# A helical minibinder against an actinomycete cytidine deaminase

A tryptophan near the C-terminus of the target, a cytidine deaminase from Actinomycetes, offers its broad indole ring to an approaching protein. Beside it, β-strands present small and aliphatic side chains, with a tyrosine and an arginine farther along. A 69-residue minibinder meets this surface with its second and third helices.

Target sequence: MESGFPAAEGFPGAAAMLLADDTVLVGTAPEVLNAGVELCHETEPFCAAYRMGQRLVASICLARHPDGRYLVLNPCGVCRERLAIQGPGVMVAVAHPDDPTTPTWKRLKDVHLDYWVTPAE

Starting binder: SKFREYLEELKELLKERGDDKEYAAIDAMLEAFAENVDDDDDDDERLLKFLRTALEAFMDQFNAAKKRN

Predicted starting complex, target first:
Amino acid sequence: MESGFPAAEGFPGAAAMLLADDTVLVGTAPEVLNAGVELCHETEPFCAAYRMGQRLVASICLARHPDGRYLVLNPCGVCRERLAIQGPGVMVAVAHPDDPTTPTWKRLKDVHLDYWVTPAE
Amino acid sequence: SKFREYLEELKELLKERGDDKEYAAIDAMLEAFAENVDDDDDDDERLLKFLRTALEAFMDQFNAAKKRN
Repeated sequence: MESGFPAAEGFPGAAAMLLADDTVLVGTAPEVLNAGVELCHETEPFCAAYRMGQRLVASICLARHPDGRYLVLNPCGVCRERLAIQGPGVMVAVAHPDDPTTPTWKRLKDVHLDYWVTPAE
Repeated sequence: SKFREYLEELKELLKERGDDKEYAAIDAMLEAFAENVDDDDDDDERLLKFLRTALEAFMDQFNAAKKRN
């Protein structure tokens, strides 16, 4: 192929998800020509876990900075919404407020506040 | 504790490799996480292993993308 698709212009990112049996699934956001059909890097492992019949217990999103560091990406609202079906106790990594290379693990309920589905039980 | 023993083994392996730049970034993130966790929590060991596996898998995907270019 005389030309490949260009690399993503931002930092390359990946997601990983931990299943209840300690299986680790990884996903990336495929390059596309039209942003209207982008899929986020969490989509692949989320769908695979559903197909496998497994619960998700933890999730982390990372980007690779050009200087070689791995940076923690806080979950966006769409990603937090996808994880909500797994329960409020799913562990999600967020960036440490003083250092984006240090993950801080929080329960989903602590980063998805005042959600309309309340575990009142 | 097994958690601290694992970290010390990782640090020794990275010292022996010297200037392996790809693993230095992984080690830095693992050390930063380890310094901020409670050794009494079995979930922290599980998350550390998860993080190590995720970082190694991401590194492999990044290297595969570089070969395509």

All structures are computed, and every change in binding reflects a model's assessment of the predicted interface, not a measurement. Each variant carries replacements in the binder and is compared with the working design, the best one up to that point.

## Helix 3 on the target's strands

Relative to the starting design, p.Arg46Phe/p.Leu55Arg seems to strongly disfavor complex formation. Binder Arg46 lies against target Leu18, hydrogen-bonds to the Ala20 backbone and forms a salt bridge with Asp22, while binder Leu55 rests on target Leu62 and Tyr70. The variant cannot be placed reliably. It removes polar bonds at one site and adds charge to a nonpolar one, and either could be responsible.

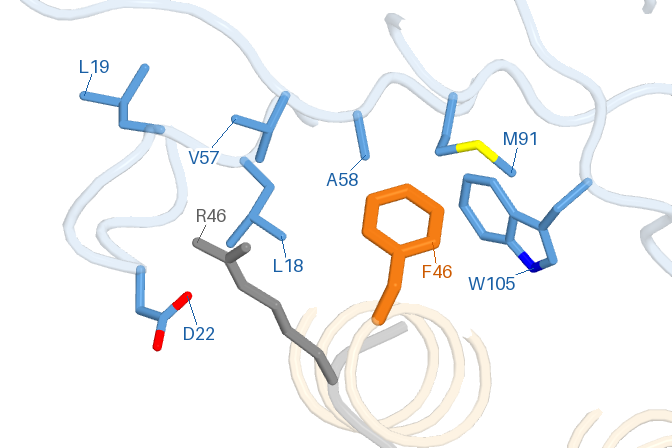
The p.Arg46Phe replacement, laid onto the earlier pose near target Leu18, Asp22 and Trp105, with the old side chain gray, the new one orange and target residues blue. Here and below, any dashes link polar atoms that lie close in one sampled model; the text goes by what most predictions agree on, which may be fewer bonds.

With p.Leu51Val, predicted binding comes out weaker, and the pose becomes uncertain. Binder Leu51 only grazes target Ile60 and Pro103, which hardly explains the loss. Valine, shorter and less suited to helices, may support the surrounding side chains less well.

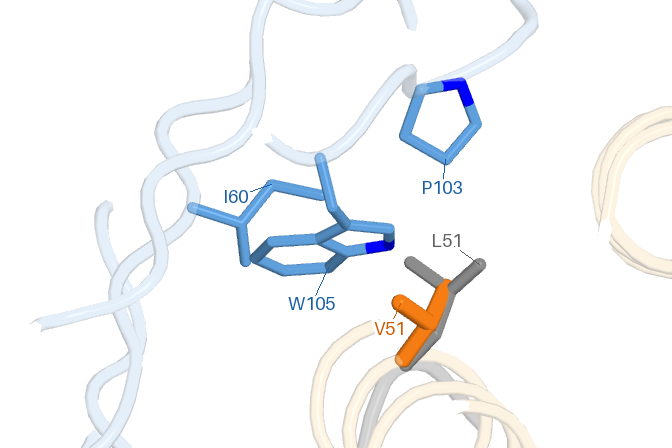
The p.Leu51Val replacement with target Ile60, Pro103 and Trp105.

## Around target Tyr70

Predicted affinity following p.Ile26Thr is maintained. The smaller threonine gives up most of isoleucine's contact with target Tyr70, and binder Leu55 loses target Leu62. A new hydrogen bond from binder Glu22 to Tyr70 may compensate. The starting design remains the working design.

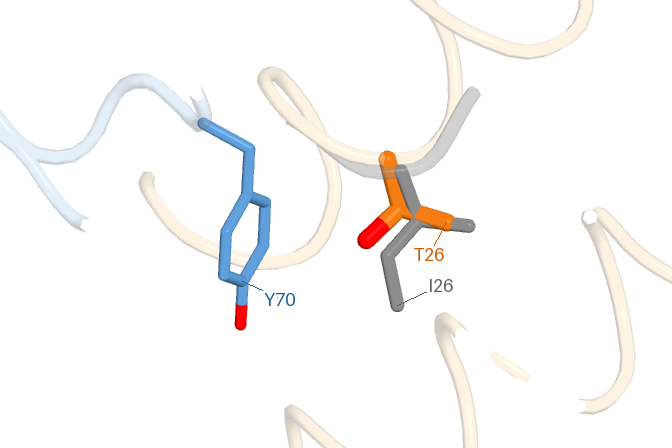
The p.Ile26Thr replacement beside target Tyr70.

Under p.Ala25Gly/p.Phe58Met, predicted binding goes up sharply. Binder Ala25 leans on target Tyr70, whereas glycine just skims Gly68, Arg69 and Tyr70. Binder Phe58 meets target Gly13, Ala14, Arg64 and Tyr70; methionine instead lies along Ala14, Ala15, Ala16 and Leu62, and binder Phe62 picks up target Gly13. A flexible chain may follow this alanine-rich strand better than a rigid ring, though neither replacement is tested alone. Both enter the working design.

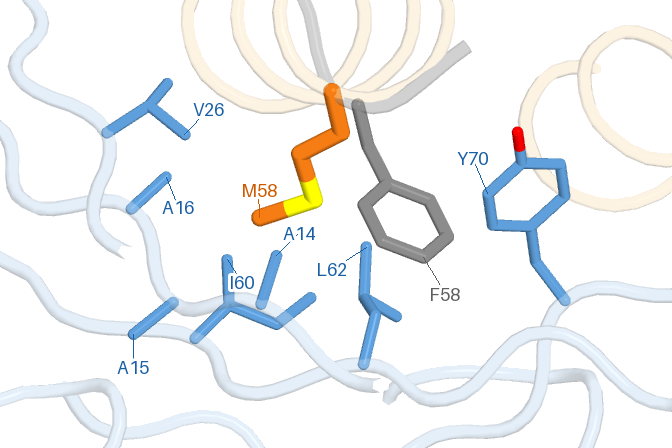
The p.Phe58Met replacement among target Ala14, Ala15, Ala16, Leu62 and Tyr70.

## The patch around target Ala16

What p.Asn36Gln/p.Phe50Leu produces in the model is much weaker binding, with no dependable pose. Binder Asn36 has no steady partner, but Phe50 reaches target Ala16, Met17, Leu18, Val24, Ala58, Ser59, Ile60 and Trp105. Loss of the ring is the natural suspect, although this pair cannot establish it.

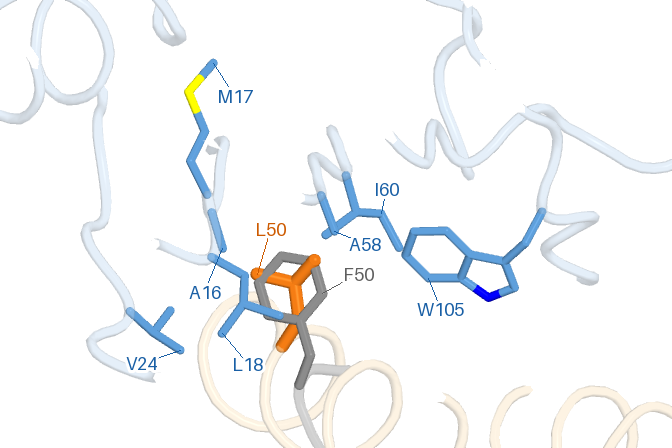
The p.Phe50Leu replacement among target Ala16, Leu18, Val24, Ile60 and Trp105.

The p.Ala54Leu change is predicted to hurt binding greatly. The binder's alanine sits lightly over target Ala16 and Val24, and with leucine the complex is no longer well defined. Light contact need not mean spare room: the helix probably passes too close to the strands for a larger group.

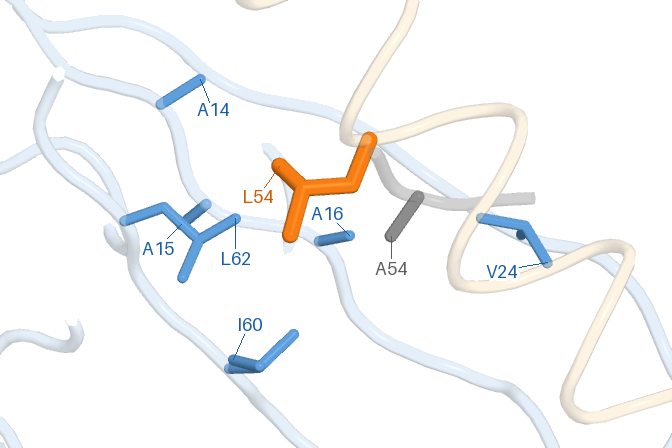
The p.Ala54Leu replacement facing target Ala16, Val24 and Ile60.

## From target Leu62 to Pro103

Relative to the working design, p.Met29Phe seems to strongly disfavor complex formation. Binder Met29 spans target Leu62, Tyr70, Thr101 and Pro103. Phenylalanine keeps these and adds Val72, while binder Leu55 loses target Leu62. The added contact brings no benefit, perhaps because a stiff ring adapts poorly to the space between strand and loop.

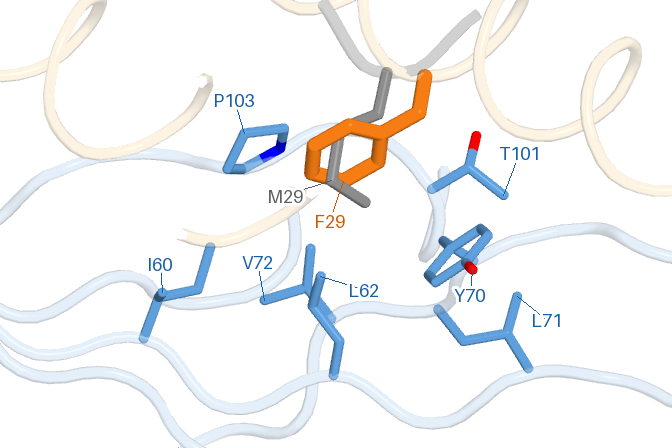
The p.Met29Phe replacement among target Leu62, Tyr70, Val72, Thr101 and Pro103.

With p.Leu55Arg alone, modelled binding comes out far weaker, and no reliable pose remains. Leucine covers target Leu62 and Tyr70, where a guanidinium group would probably shed water without finding a countercharge. This replacement could account for the earlier loss with p.Arg46Phe/p.Leu55Arg, leaving the role of binder Arg46 unresolved.

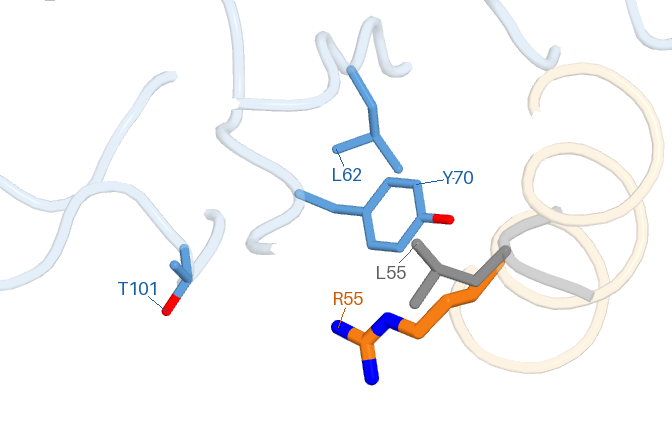
The p.Leu55Arg replacement near target Leu62, Tyr70 and Thr101.

Expected affinity following p.Glu22Val/p.Ala32Asn decreases steeply. Binder Glu22 has no steady contact, and valine there meets target Arg64. Asparagine keeps alanine's contact with target Thr102 and adds hydrogen bonds to Thr101 and Thr102. These gains do not explain the outcome, though both new residues are poorer helix formers than the old ones.

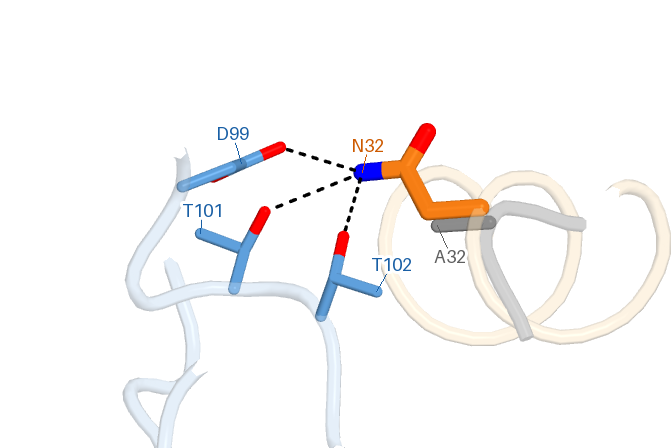
The p.Ala32Asn replacement beside target Asp99, Thr101 and Thr102.

For p.Leu51Lys, predicted binding drops sharply, and the binder's placement is uncertain. A charge now replaces the leucine that brushes target Ile60 and Pro103. Together with the valine result, this suggests that the position needs both nonpolar character and leucine's reach.

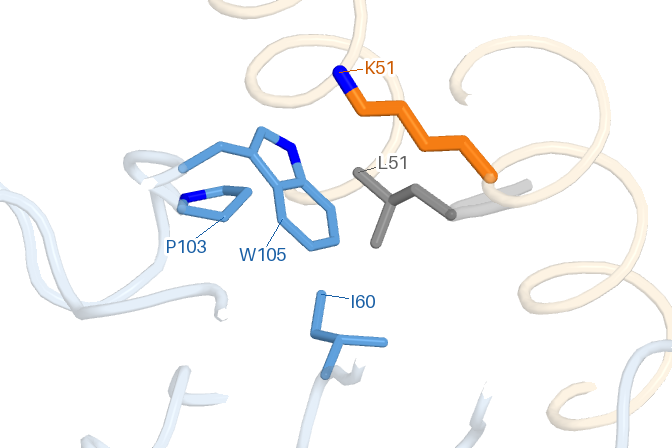
The p.Leu51Lys replacement with target Ile60, Pro103 and Trp105.

What p.Met29Gln produces is much weaker computed binding, without a trustworthy pose. Glutamine resembles methionine in length and flexibility, but its amide is probably costly to bury against target Leu62, Tyr70 and Pro103. Shape alone appears insufficient here.

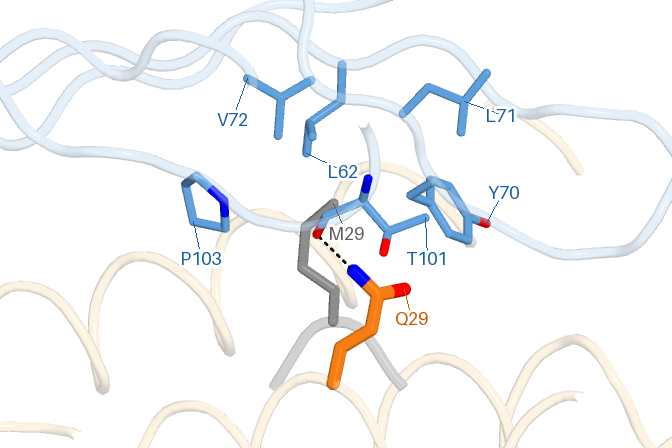
The p.Met29Gln replacement among target Leu62, Tyr70, Thr101 and Pro103.

The p.Phe33Val change is predicted to hurt binding severely. The binder's phenylalanine meets target Pro103 and Trp105, while valine reaches only the proline, and binder Met29 loses target Thr101. Binder Lys21 gains a hydrogen bond to the target's Pro66 backbone and contacts with Asp67 and Gly68, but these apparently cannot replace the ring against the indole.

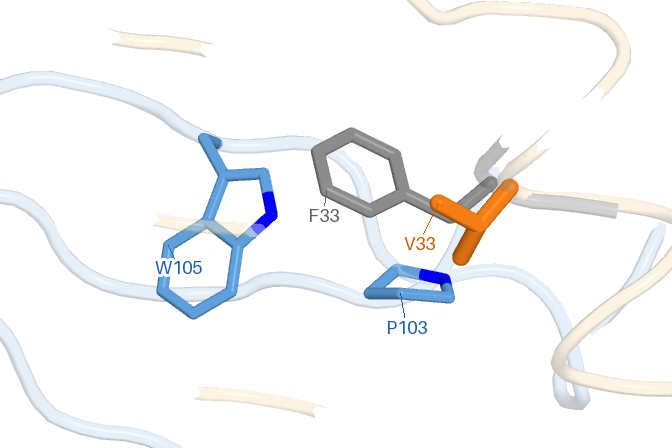
The p.Phe33Val replacement beside target Pro103 and Trp105.

Against the working design, p.Met29Ile/p.Leu47Met seems to disfavor the complex by a wide margin. Isoleucine retains target Leu62 and Pro103 but misses Tyr70 and Thr101. Methionine at binder position 47 keeps target Trp105 and trades Met91 for Ala58. Binder Phe33, Phe50 and Leu55 each lose a partner, while binder Glu22 gains a salt bridge to target Arg64. The nonpolar fit appears to loosen, through either replacement or both.

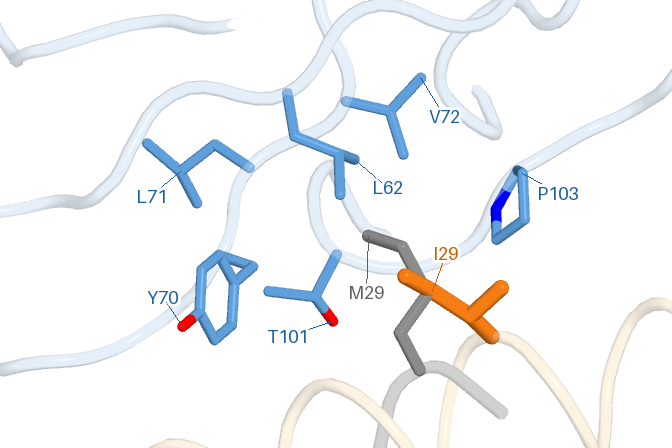
The p.Met29Ile replacement among target Leu62, Tyr70, Thr101 and Pro103.

With p.Met29Phe/p.Ala32Ser, predicted binding comes out much weaker. The ring again adds target Val72, and serine adds a hydrogen bond to Thr102, but binder Leu47 loses target Met91 and binder Phe50 loses target Ser59. Phenylalanine alone already carries a large penalty, so serine can only be said not to rescue it.

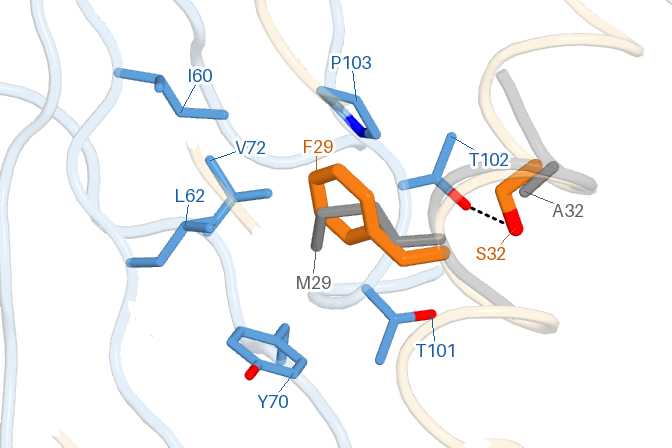
The p.Met29Phe/p.Ala32Ser replacements near target Leu62, Tyr70, Val72, Thr102 and Pro103.

## From target Val24 across to Arg64

Modelled affinity following p.Thr53Lys is maintained. Lysine lies against target Val24 as threonine does, presumably using its methylene groups while its charge stays in water. Elsewhere, binder Asn63 gains a hydrogen bond to target Arg64, with no evident net benefit. The working design keeps threonine.

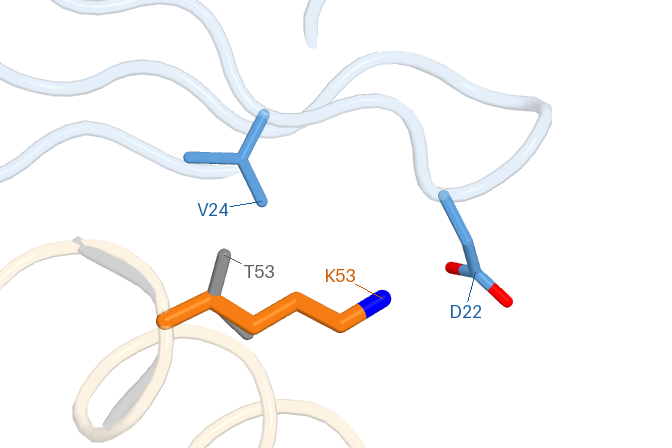
The p.Thr53Lys replacement near target Asp22 and Val24.

Under p.Leu51Ile/p.Met59Trp, predicted binding falls steeply, and the pose is unresolved. Binder Leu51 is in light contact with target Ile60 and Pro103, as binder Met59 is with target Tyr70. Branching close to the backbone at position 51, as with valine, or the bulk of tryptophan could each spoil the fit.

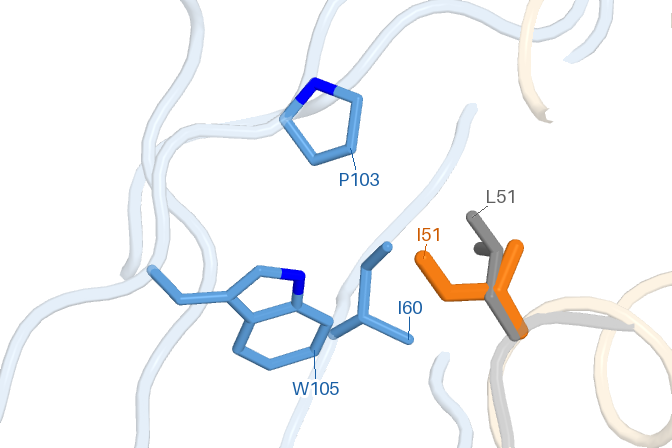
The p.Leu51Ile replacement with target Ile60, Pro103 and Trp105.

What p.Asn63Tyr produces in the model is tighter binding. Asparagine hardly reaches target Arg64, whereas tyrosine settles against it, taking over from binder Phe62. Binder Met29 also gains target Val72. An aromatic face suits arginine's flat, charged group, which may explain the gain. Tyr63 joins the working design.

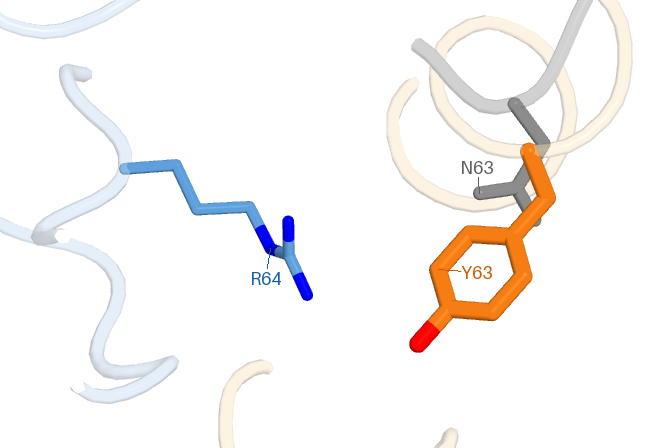
The p.Asn63Tyr replacement beside target Arg64.

The p.Asn36Gln change on its own is predicted to be neutral for binding. Where asparagine has no lasting contact, the longer glutamine just reaches target Thr102 and Pro103, and binder Phe62 regains target Arg64. The position seems peripheral, and the replacement is not kept.

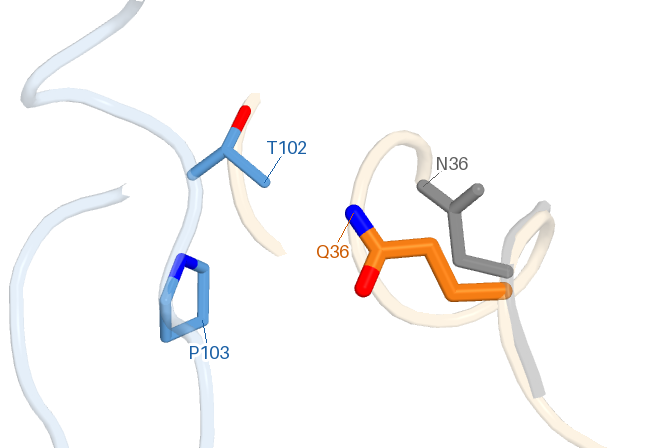
The p.Asn36Gln replacement near target Thr102 and Pro103.

Relative to the working design, p.Phe50Leu alone seems to strongly disfavor complex formation, leaving no convincing pose. Leucine is nonpolar but probably too small to cover the patch from target Ala16 and Val24 to Ile60 and Trp105. Since p.Asn36Gln is neutral, losing this ring most likely explains the earlier paired result too.

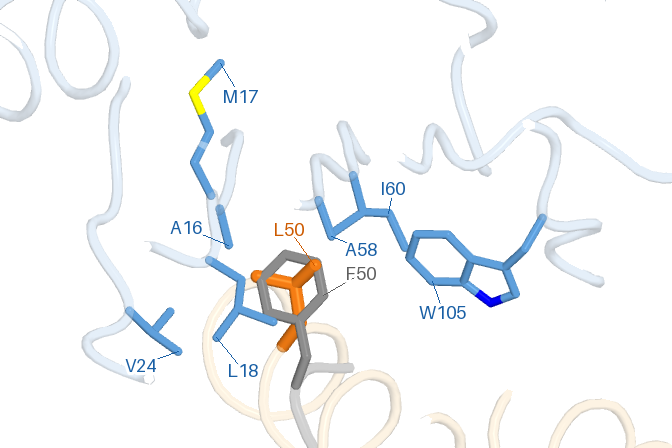
The p.Phe50Leu replacement among target Ala16, Leu18, Val24, Ile60 and Trp105.

## The interface as a whole

The best design overall is p.Ala25Gly/p.Phe58Met/p.Asn63Tyr. Its interface is modelled with confidence, and its predicted binding is far stronger than that of the starting design.

Final binder: SKFREYLEELKELLKERGDDKEYAGIDAMLEAFAENVDDDDDDDERLLKFLRTALEAMMDQFYAAKKRN

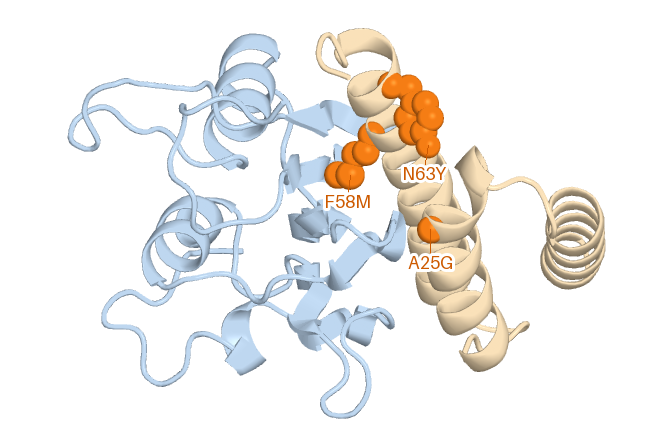
The final complex, with the target pale blue, the binder pale orange and side chains that differ from the start as orange spheres.

The predictions favor a closely fitted nonpolar center. Binder Phe50 covers the strands beside target Trp105, and binder Phe33 meets Trp105 and Pro103; both appear to need their rings. Binder position 29 favors flexible, nonpolar methionine between target Leu62, Tyr70 and Pro103. Leucine is preferred at binder positions 51 and 55, and a small side chain at 54.

Toward the edge, the predictions favor binder Met58 along the target's alanine-rich strand, in combination with Gly25, and an aromatic Tyr63 against target Arg64. Binder Arg46 and Leu47 keep their contacts in the final model, though neither is tested alone. Binder positions 26, 36 and 53 tolerate the polar replacements tried.

The changes to avoid in the binder, by these predictions, are charge at 51 or 55, a shorter branch at 51, bulk at 54, a ring or amide at 29, and smaller side chains at 33 or 50. Extra hydrogen bonds at the margins do not appear to make up for a poorer fit at the center.